# A minibinder against a THIF-type NAD/FAD binding fold protein

The starting design was a 66-residue minibinder with three helices, sitting mainly on its second and third. Its target was a THIF-type NAD/FAD binding fold domain-containing protein from Gammaproteobacteria. All structures and outcomes here were computed predictions, untested by experiment.

Target sequence: MTNSKFGFENTARTFYVPSDWVDRKLKIALVGCGGTGSSILTELFQMFGILTKLGCDGFEVTAYDGDLVSQSNVFRQNFWQHDVGNNKADVLITRFNQFGGVNWKSKPVFFTGEMAATEEYDLLITAVDKASVRYEIGRALDTSVKRALWLDMGNDNHQSNVLLGNASRQKFYGEKRLPTPFELFGSQWEEAAKTEVDTASCSTEEAIQKQTFGINGMTARAAASMLLFPLLRFGKLEHHGLFIDLHQAEITKMPVDPLQWSFYGYQEENIN

Starting design: GSDLNFADLKLAPYEEMAKALKKKGKKFFKEERKKNGDDDVDDEAEDAYIEELIKIAAKAYGVKEN

Helices 2 and 3 lay against the target helix bearing L259, Q260, F263 and Y264. Helix 3 stretched from the target's N-terminal loop to its sheet at F243 and T252, while helix 1 touched target Q188 and E191. Each mutant was built on, and compared with, the best design so far, called the reference. Substitutions always name binder residues.

## The helical face around target L259 and F263

The first mutant combined A45→W, I54→F, I56→Y and Y61→R in helix 3. A45 had touched target F6 and F8, I54 target F263, and I56 the sheet; Y61 had hydrogen-bonded to the backbone of target F263. Together they sharply decreased predicted affinity. The binder could not be placed reliably, perhaps because the bulkier rings crowded the interface.

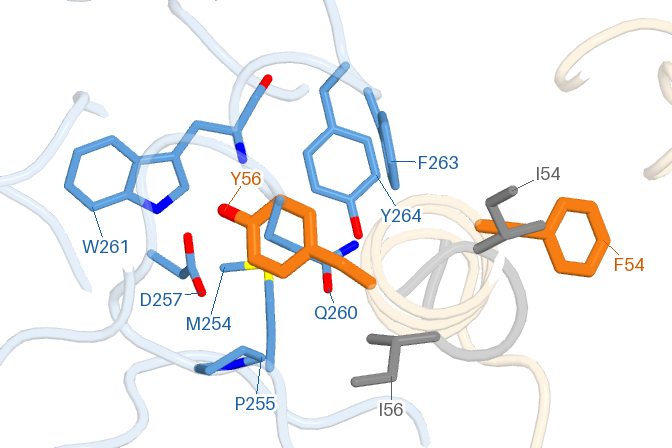
I56→Y and I54→F overlaid on the reference pose near target M254, Q260 and F263, with old side chains gray, new ones orange and target residues blue. Only one of the repeated predictions is pictured each time, with dashes for its possible hydrogen bonds; the discussion ignores those that don't recur across predictions.

Next came F6→E, P13→A, F29→L and A57→V. Binder F6 had touched target Q188, F29 target F8, T11 and L259, and A57 target F263 and Y264; P13 had no lasting partner. The modelled grip stayed about as it was, and the reference stood. E6 lost contact, L29 kept only target L259, and V57 retained alanine's partners, suggesting room for a slightly larger side chain.

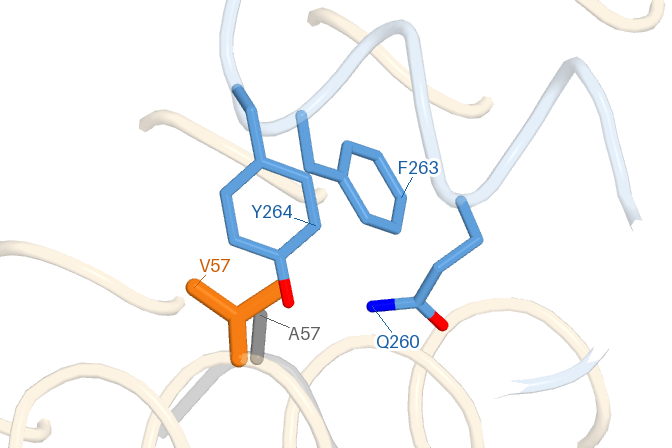
A57→V beside target Q260, F263 and Y264.

L21→R, F29→W, A45→G and E52→R changed a leucine resting on target F263 and residues facing the N-terminal loop, which E52 only grazed. All told, this mutant was predicted to bind far more weakly. No dependable pose emerged. Charge in a hydrophobic contact and glycine within a helix were both plausible causes.

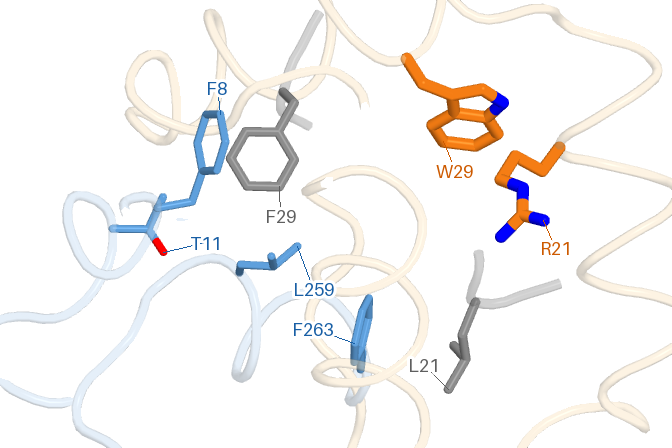
F29→W and L21→R overlaid on the reference pose near target F8, T11, L259 and F263.

Y49→E and I56→V replaced a tyrosine that lay on target F8 and L259 and hydrogen-bonded to D257, and the isoleucine on the sheet. Against the reference, the pair ranked far lower for predicted binding. Its placement was uncertain, but glutamate would probably have sacrificed ring packing and repelled target D257.

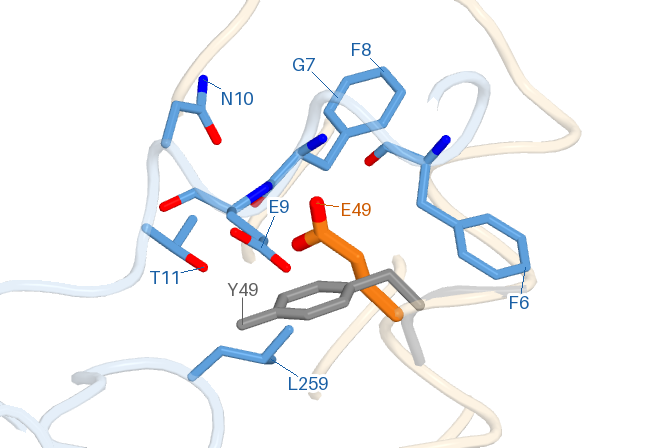
Y49→E overlaid on the reference pose near target F8, N10, T11 and L259.

## The rim around target S262, F185 and Q188

Another mutant carried K24→L, F29→L, K55→R and A60→S. K24 had hydrogen-bonded to the backbone of target S262, F29 had spanned target F8, T11 and L259, and A60 had rested on target F243 and Y264; K55 had no regular contact. The set increased predicted affinity and became the reference.

L24 now met target F263, L29 kept target F8 and L259, and R55 stayed free. S60 reached target F185 and hydrogen-bonded to target Y264 and, through its backbone, N161. Extra cover for the aromatic patch and a small hydroxyl pairing with tyrosine could both have helped, though neither was isolated.

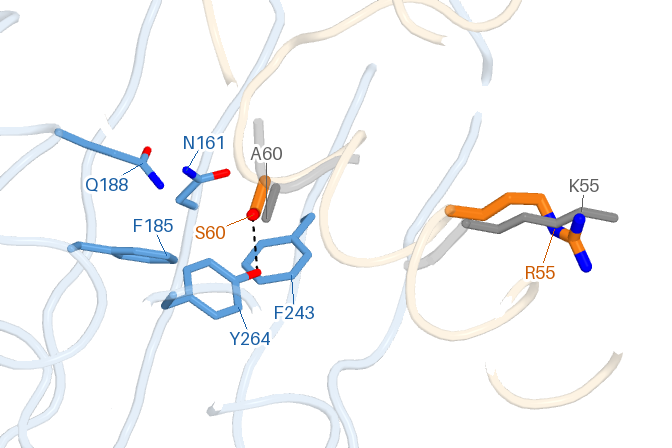
A60→S and K55→R with target N161, F185, F243 and Y264.

The binder was then altered by K10→R and D38→I. K10 had brushed target Q188 and E191, while loop residue D38 had no persistent partner. The predicted grip tightened, and both were carried forward. R10 settled on target Q188, I38 met target E9, and the backbone of binder G1 bonded to target Q267. Arginine's reach or the removal of an acid near E9 may have contributed.

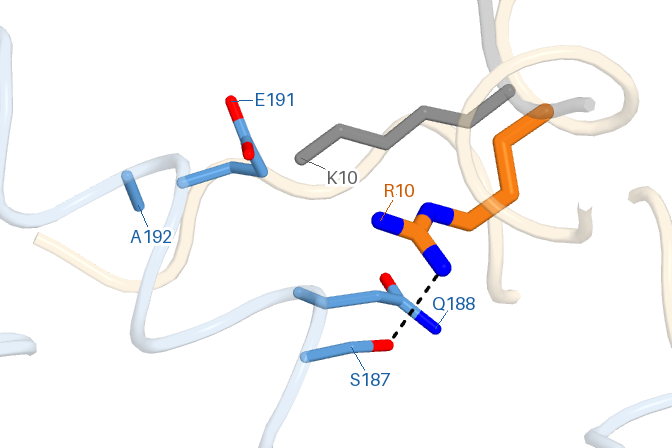
K10→R near target S187, Q188 and E191.

I56→Y and S60→Q changed the isoleucine on target F243, T252, M254 and Q260, and the serine bonded to target N161 and Y264. Overall, the mutant was predicted to bind about as well, and was not kept. Y56 hydrogen-bonded to the backbone of target L242, while Q60 traded serine's bonds for one to target Q188. Gains and losses may have cancelled.

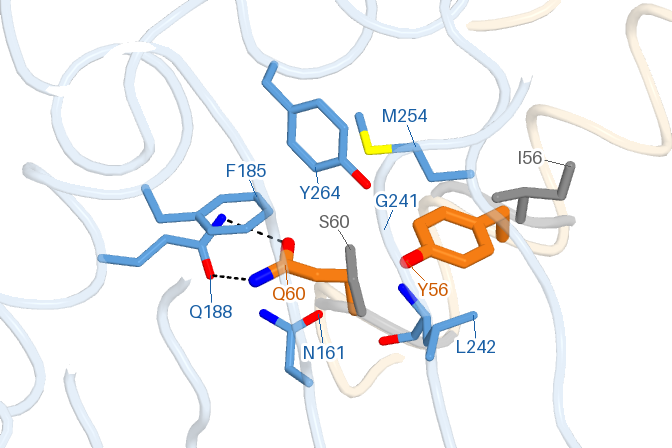
I56→Y and S60→Q among target F185, Q188, L242, M254 and Y264.

## The aromatic patch and its flanks

F6→Y came with Y49→V. By now binder F6 lay on target F263, Y264 and G265, and Y49 hydrogen-bonded to target N10 and D257 while touching L259. Beside the reference, this mutant ranked much lower for computed binding. It found no convincing pose. Valine could supply neither ring nor hydroxyl, so losing Y49 was again a likely cause.

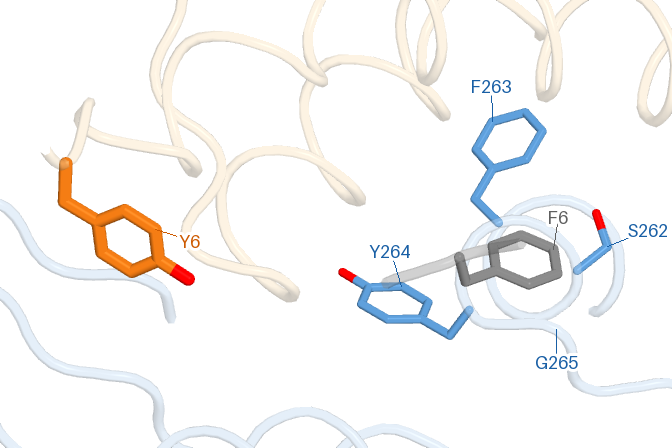
F6→Y overlaid on the reference pose by target F263, Y264 and G265.

F6→E, K23→E, K59→A and E65→L followed. Binder F6 had covered the aromatic patch, K23 had been free, and K59 had formed a salt bridge with target E250. In the tail, E65 had paired with target R134 and hydrogen-bonded to N161 and W189. These substitutions decreased predicted affinity. E6 touched target Y264 and bonded to S187, A59 kept its packing without the bridge, and L65 disengaged. The lost bridge to E250 was one candidate among several.

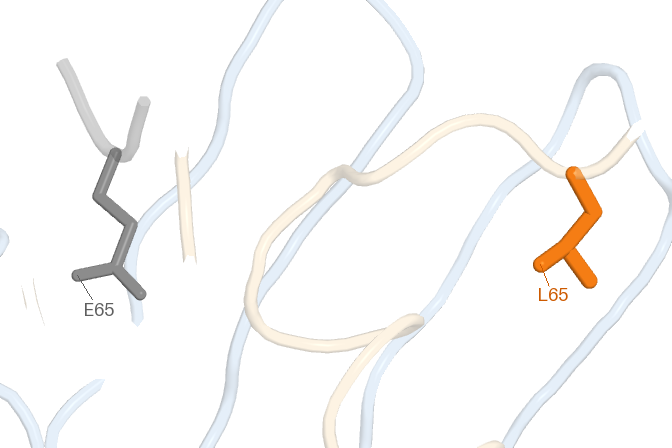
E65→L with the old binder overlaid on the new pose and no target residue near enough to draw.

The binder next received F6→H, E46→N, L53→Q and Y61→A. Its F6 and Y61 had contacted target F263 and Y264, and L53 target P255, L259, Q260 and F263; E46 had no stable partner. The modelled grip loosened greatly, and the binder shifted. H6 and A61 lost contact, N46 grazed target F8, and Q53 added a hydrogen bond to target Q260 but left P255. Polar contacts apparently could not replace the lost packing.

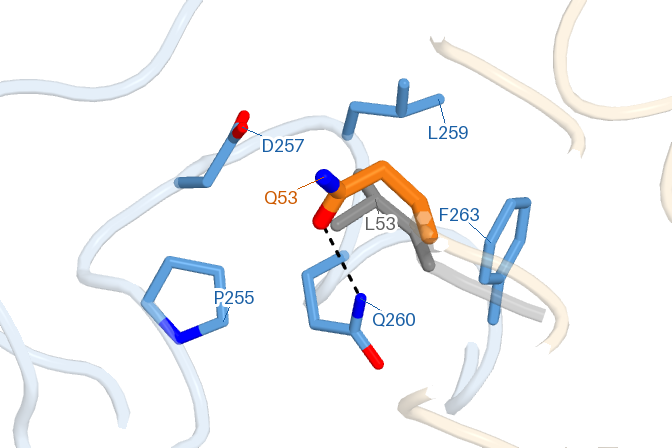
L53→Q among target P255, L259, Q260 and F263.

R10→Y, L21→Y, K35→H and E46→R altered the contacts with target Q188 and F263, respectively, and two positions without settled partners. Taken together, they were predicted to weaken binding greatly. Without a trustworthy pose, the contacts could not say why.

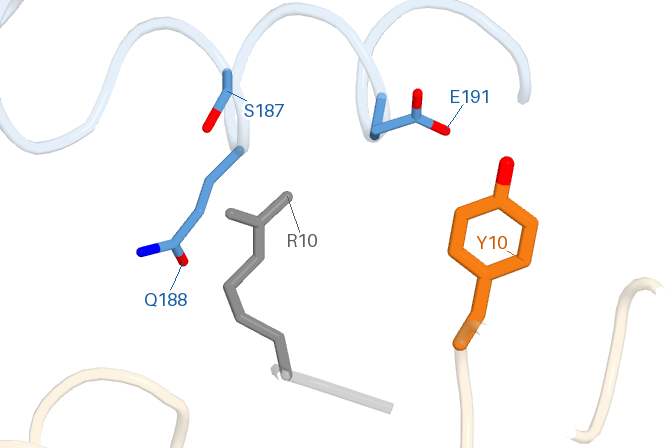
R10→Y overlaid on the reference pose near target S187, Q188 and E191.

L21→K, L29→I, K35→E and E65→D changed the leucines on target F263 and L259, a free lysine, and the partner of target R134. The mutant ranked far below the reference for predicted binding. K21 still touched target F263 and bonded to its backbone, and I29 kept target L259, but D65 let go and binder A57 lost F263. Position 21 seemed to prefer leucine, although it never changed alone.

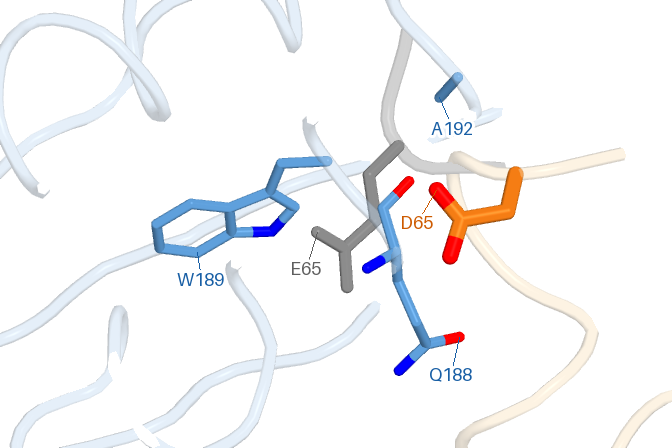
E65→D near target Q188, W189 and A192, with the old binder overlaid on the new pose.

## The target's sheet and the binder's tail

L53→R and E65→A replaced the leucine between target P255 and F263 and the glutamate bridging to target R134. Predicted affinity was essentially unaltered, so the reference remained. R53 preserved leucine's packing and added a salt bridge to target D257; A65 kept the backbone bond to R134 and contact with target G154. Either the effects offset each other or both were small.

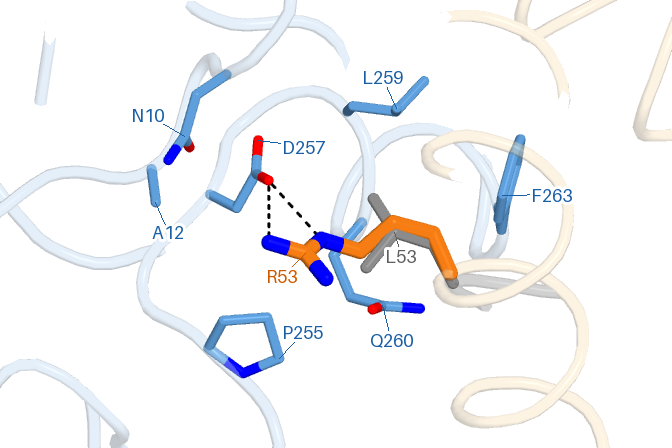
L53→R with target P255, D257, L259, Q260 and F263.

I56→F and K59→E altered two residues lying on target F243 and T252, the lysine also pairing with target E250. The computed grip loosened. F56 spread onto target L242 and K253, while E59 hydrogen-bonded to target T252 but sat close to the negative E250. Repulsion was the likelier explanation, consistent with the decline when K59→A removed that bridge.

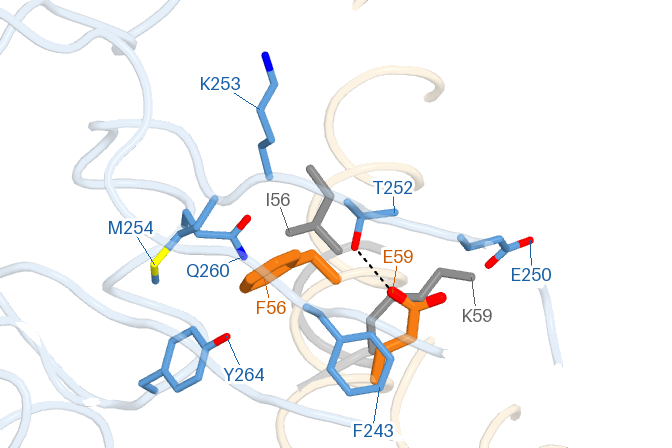
I56→F and K59→E against target F243, E250, T252 and M254.

E65→F and N66→D changed the tail, where E65 had bonded to target R134, N161 and W189, and N66 had paired backbone to backbone with target N155. On balance, the mutant was predicted to bind no differently and was set aside. F65 only skimmed target N161 and D66 held nothing, suggesting that this elaborate polar network contributed little.

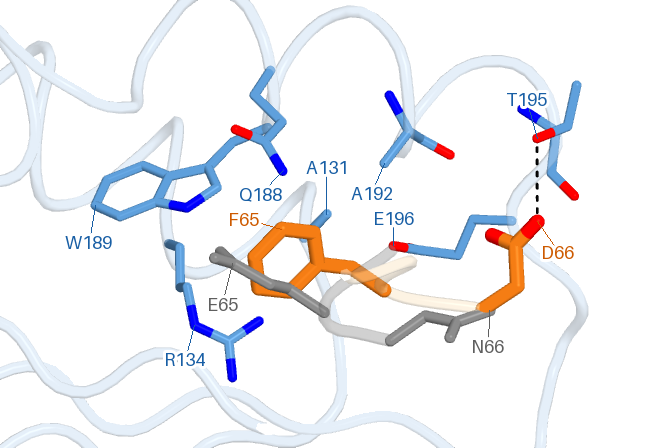
E65→F and N66→D near target R134, W189, A192 and E196.

D42→H and E65→V replaced a loop aspartate that grazed target F6 and G7, and the same tail glutamate. Relative to the reference, the pair ranked much lower for predicted binding. No reliable pose was found. The old contacts did not explain this, since other replacements of E65 had been tolerated.

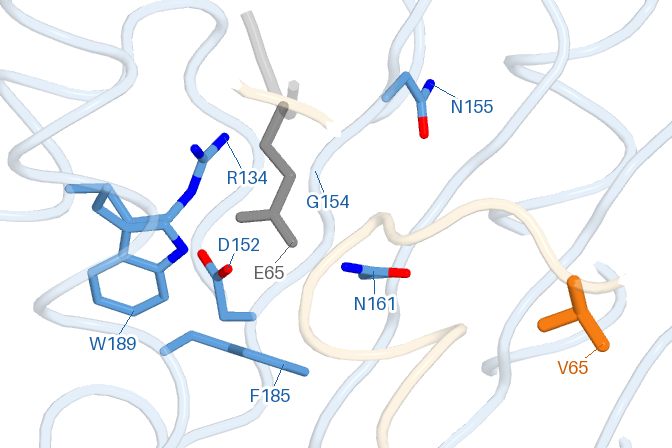
E65→V overlaid on the reference pose near target R134, D152, N161 and W189.

## Close packing at target F263 and N161

L21→V and V63→A shortened the leucine on target F263 and a tail valine on target Q159, S160 and N161. The pair greatly decreased expected affinity. The binder's position became uncertain, possibly because the shorter side chains no longer reached their partners.

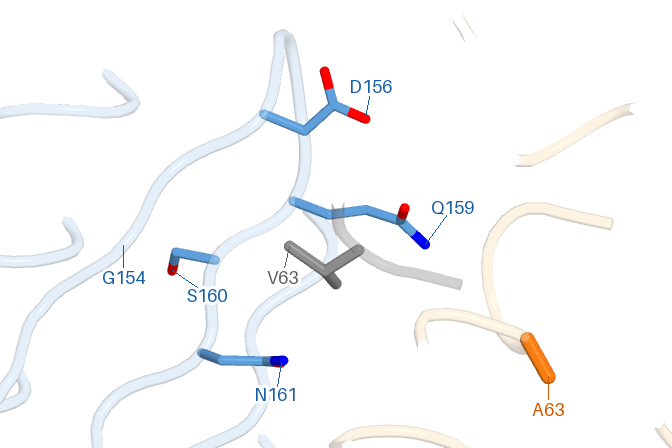
V63→A overlaid on the reference pose beside target Q159, S160 and N161.

The binder was also altered by G25→L and A57→W. G25 had lightly touched target L259 and F263, and A57 had nestled against target F263 and Y264. The predicted grip loosened sharply. Both new side chains met F263, but the binder moved, losing contacts with target Q188, G265 and Q267. Their bulk probably pushed it off its seat.

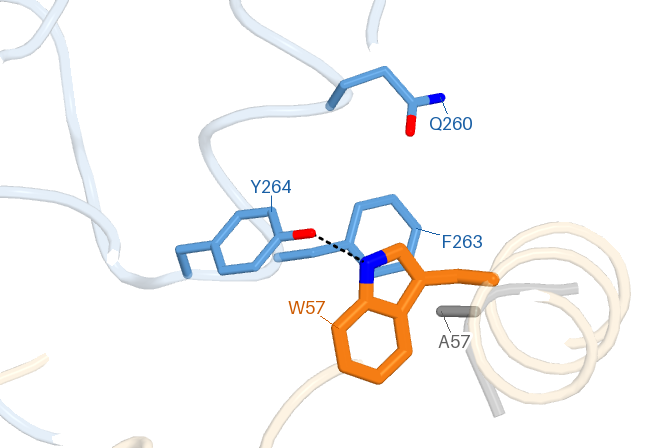
A57→W by target Q260, F263 and Y264, with the old binder overlaid on the new pose.

## The whole interface

The best design carried K10→R, K24→L, F29→L, D38→I, K55→R and A60→S. It ranked far above the start for predicted binding, with a confidently modelled interface.

Final design: GSDLNFADLRLAPYEEMAKALKKLGKKFLKEERKKNGIDDVDDEAEDAYIEELIRIAAKSYGVKEN

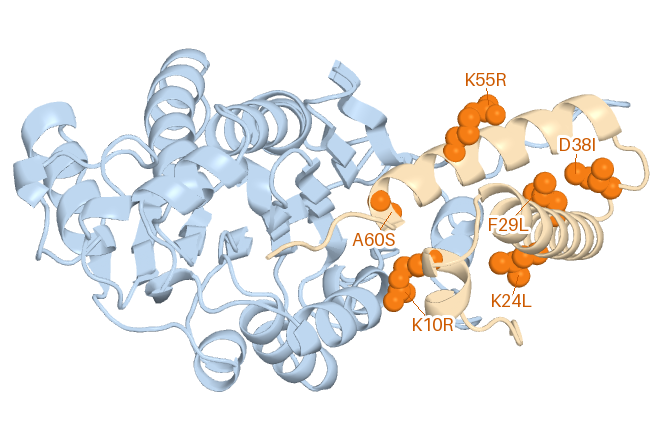
The final complex, with the target pale blue, the binder pale orange and side chains differing from the start as orange spheres.

Because substitutions always came in groups, preferences at single positions remained inferences. The predictions favored hydrophobic cover over target L259, F263 and Y264, supplied by binder L21, L24, F28, L29, L53 and I54, with small residues at 25 and 57. Around that core they favored matched polar groups: binder Y49 toward target D257, K59 toward target E250, S60 toward target Y264, and Y61 toward the backbone of target F263. At the rim, they favored binder R10 and I38 together.

In some combinations, the binder tolerated arginine at 53, tyrosine at 56, valine at 57 and changes at the tail's tip. The predictions argued against replacing binder L21, Y49 or Y61, placing acids beside target E250 or D257, and forcing bulky side chains into the close approach to target F263.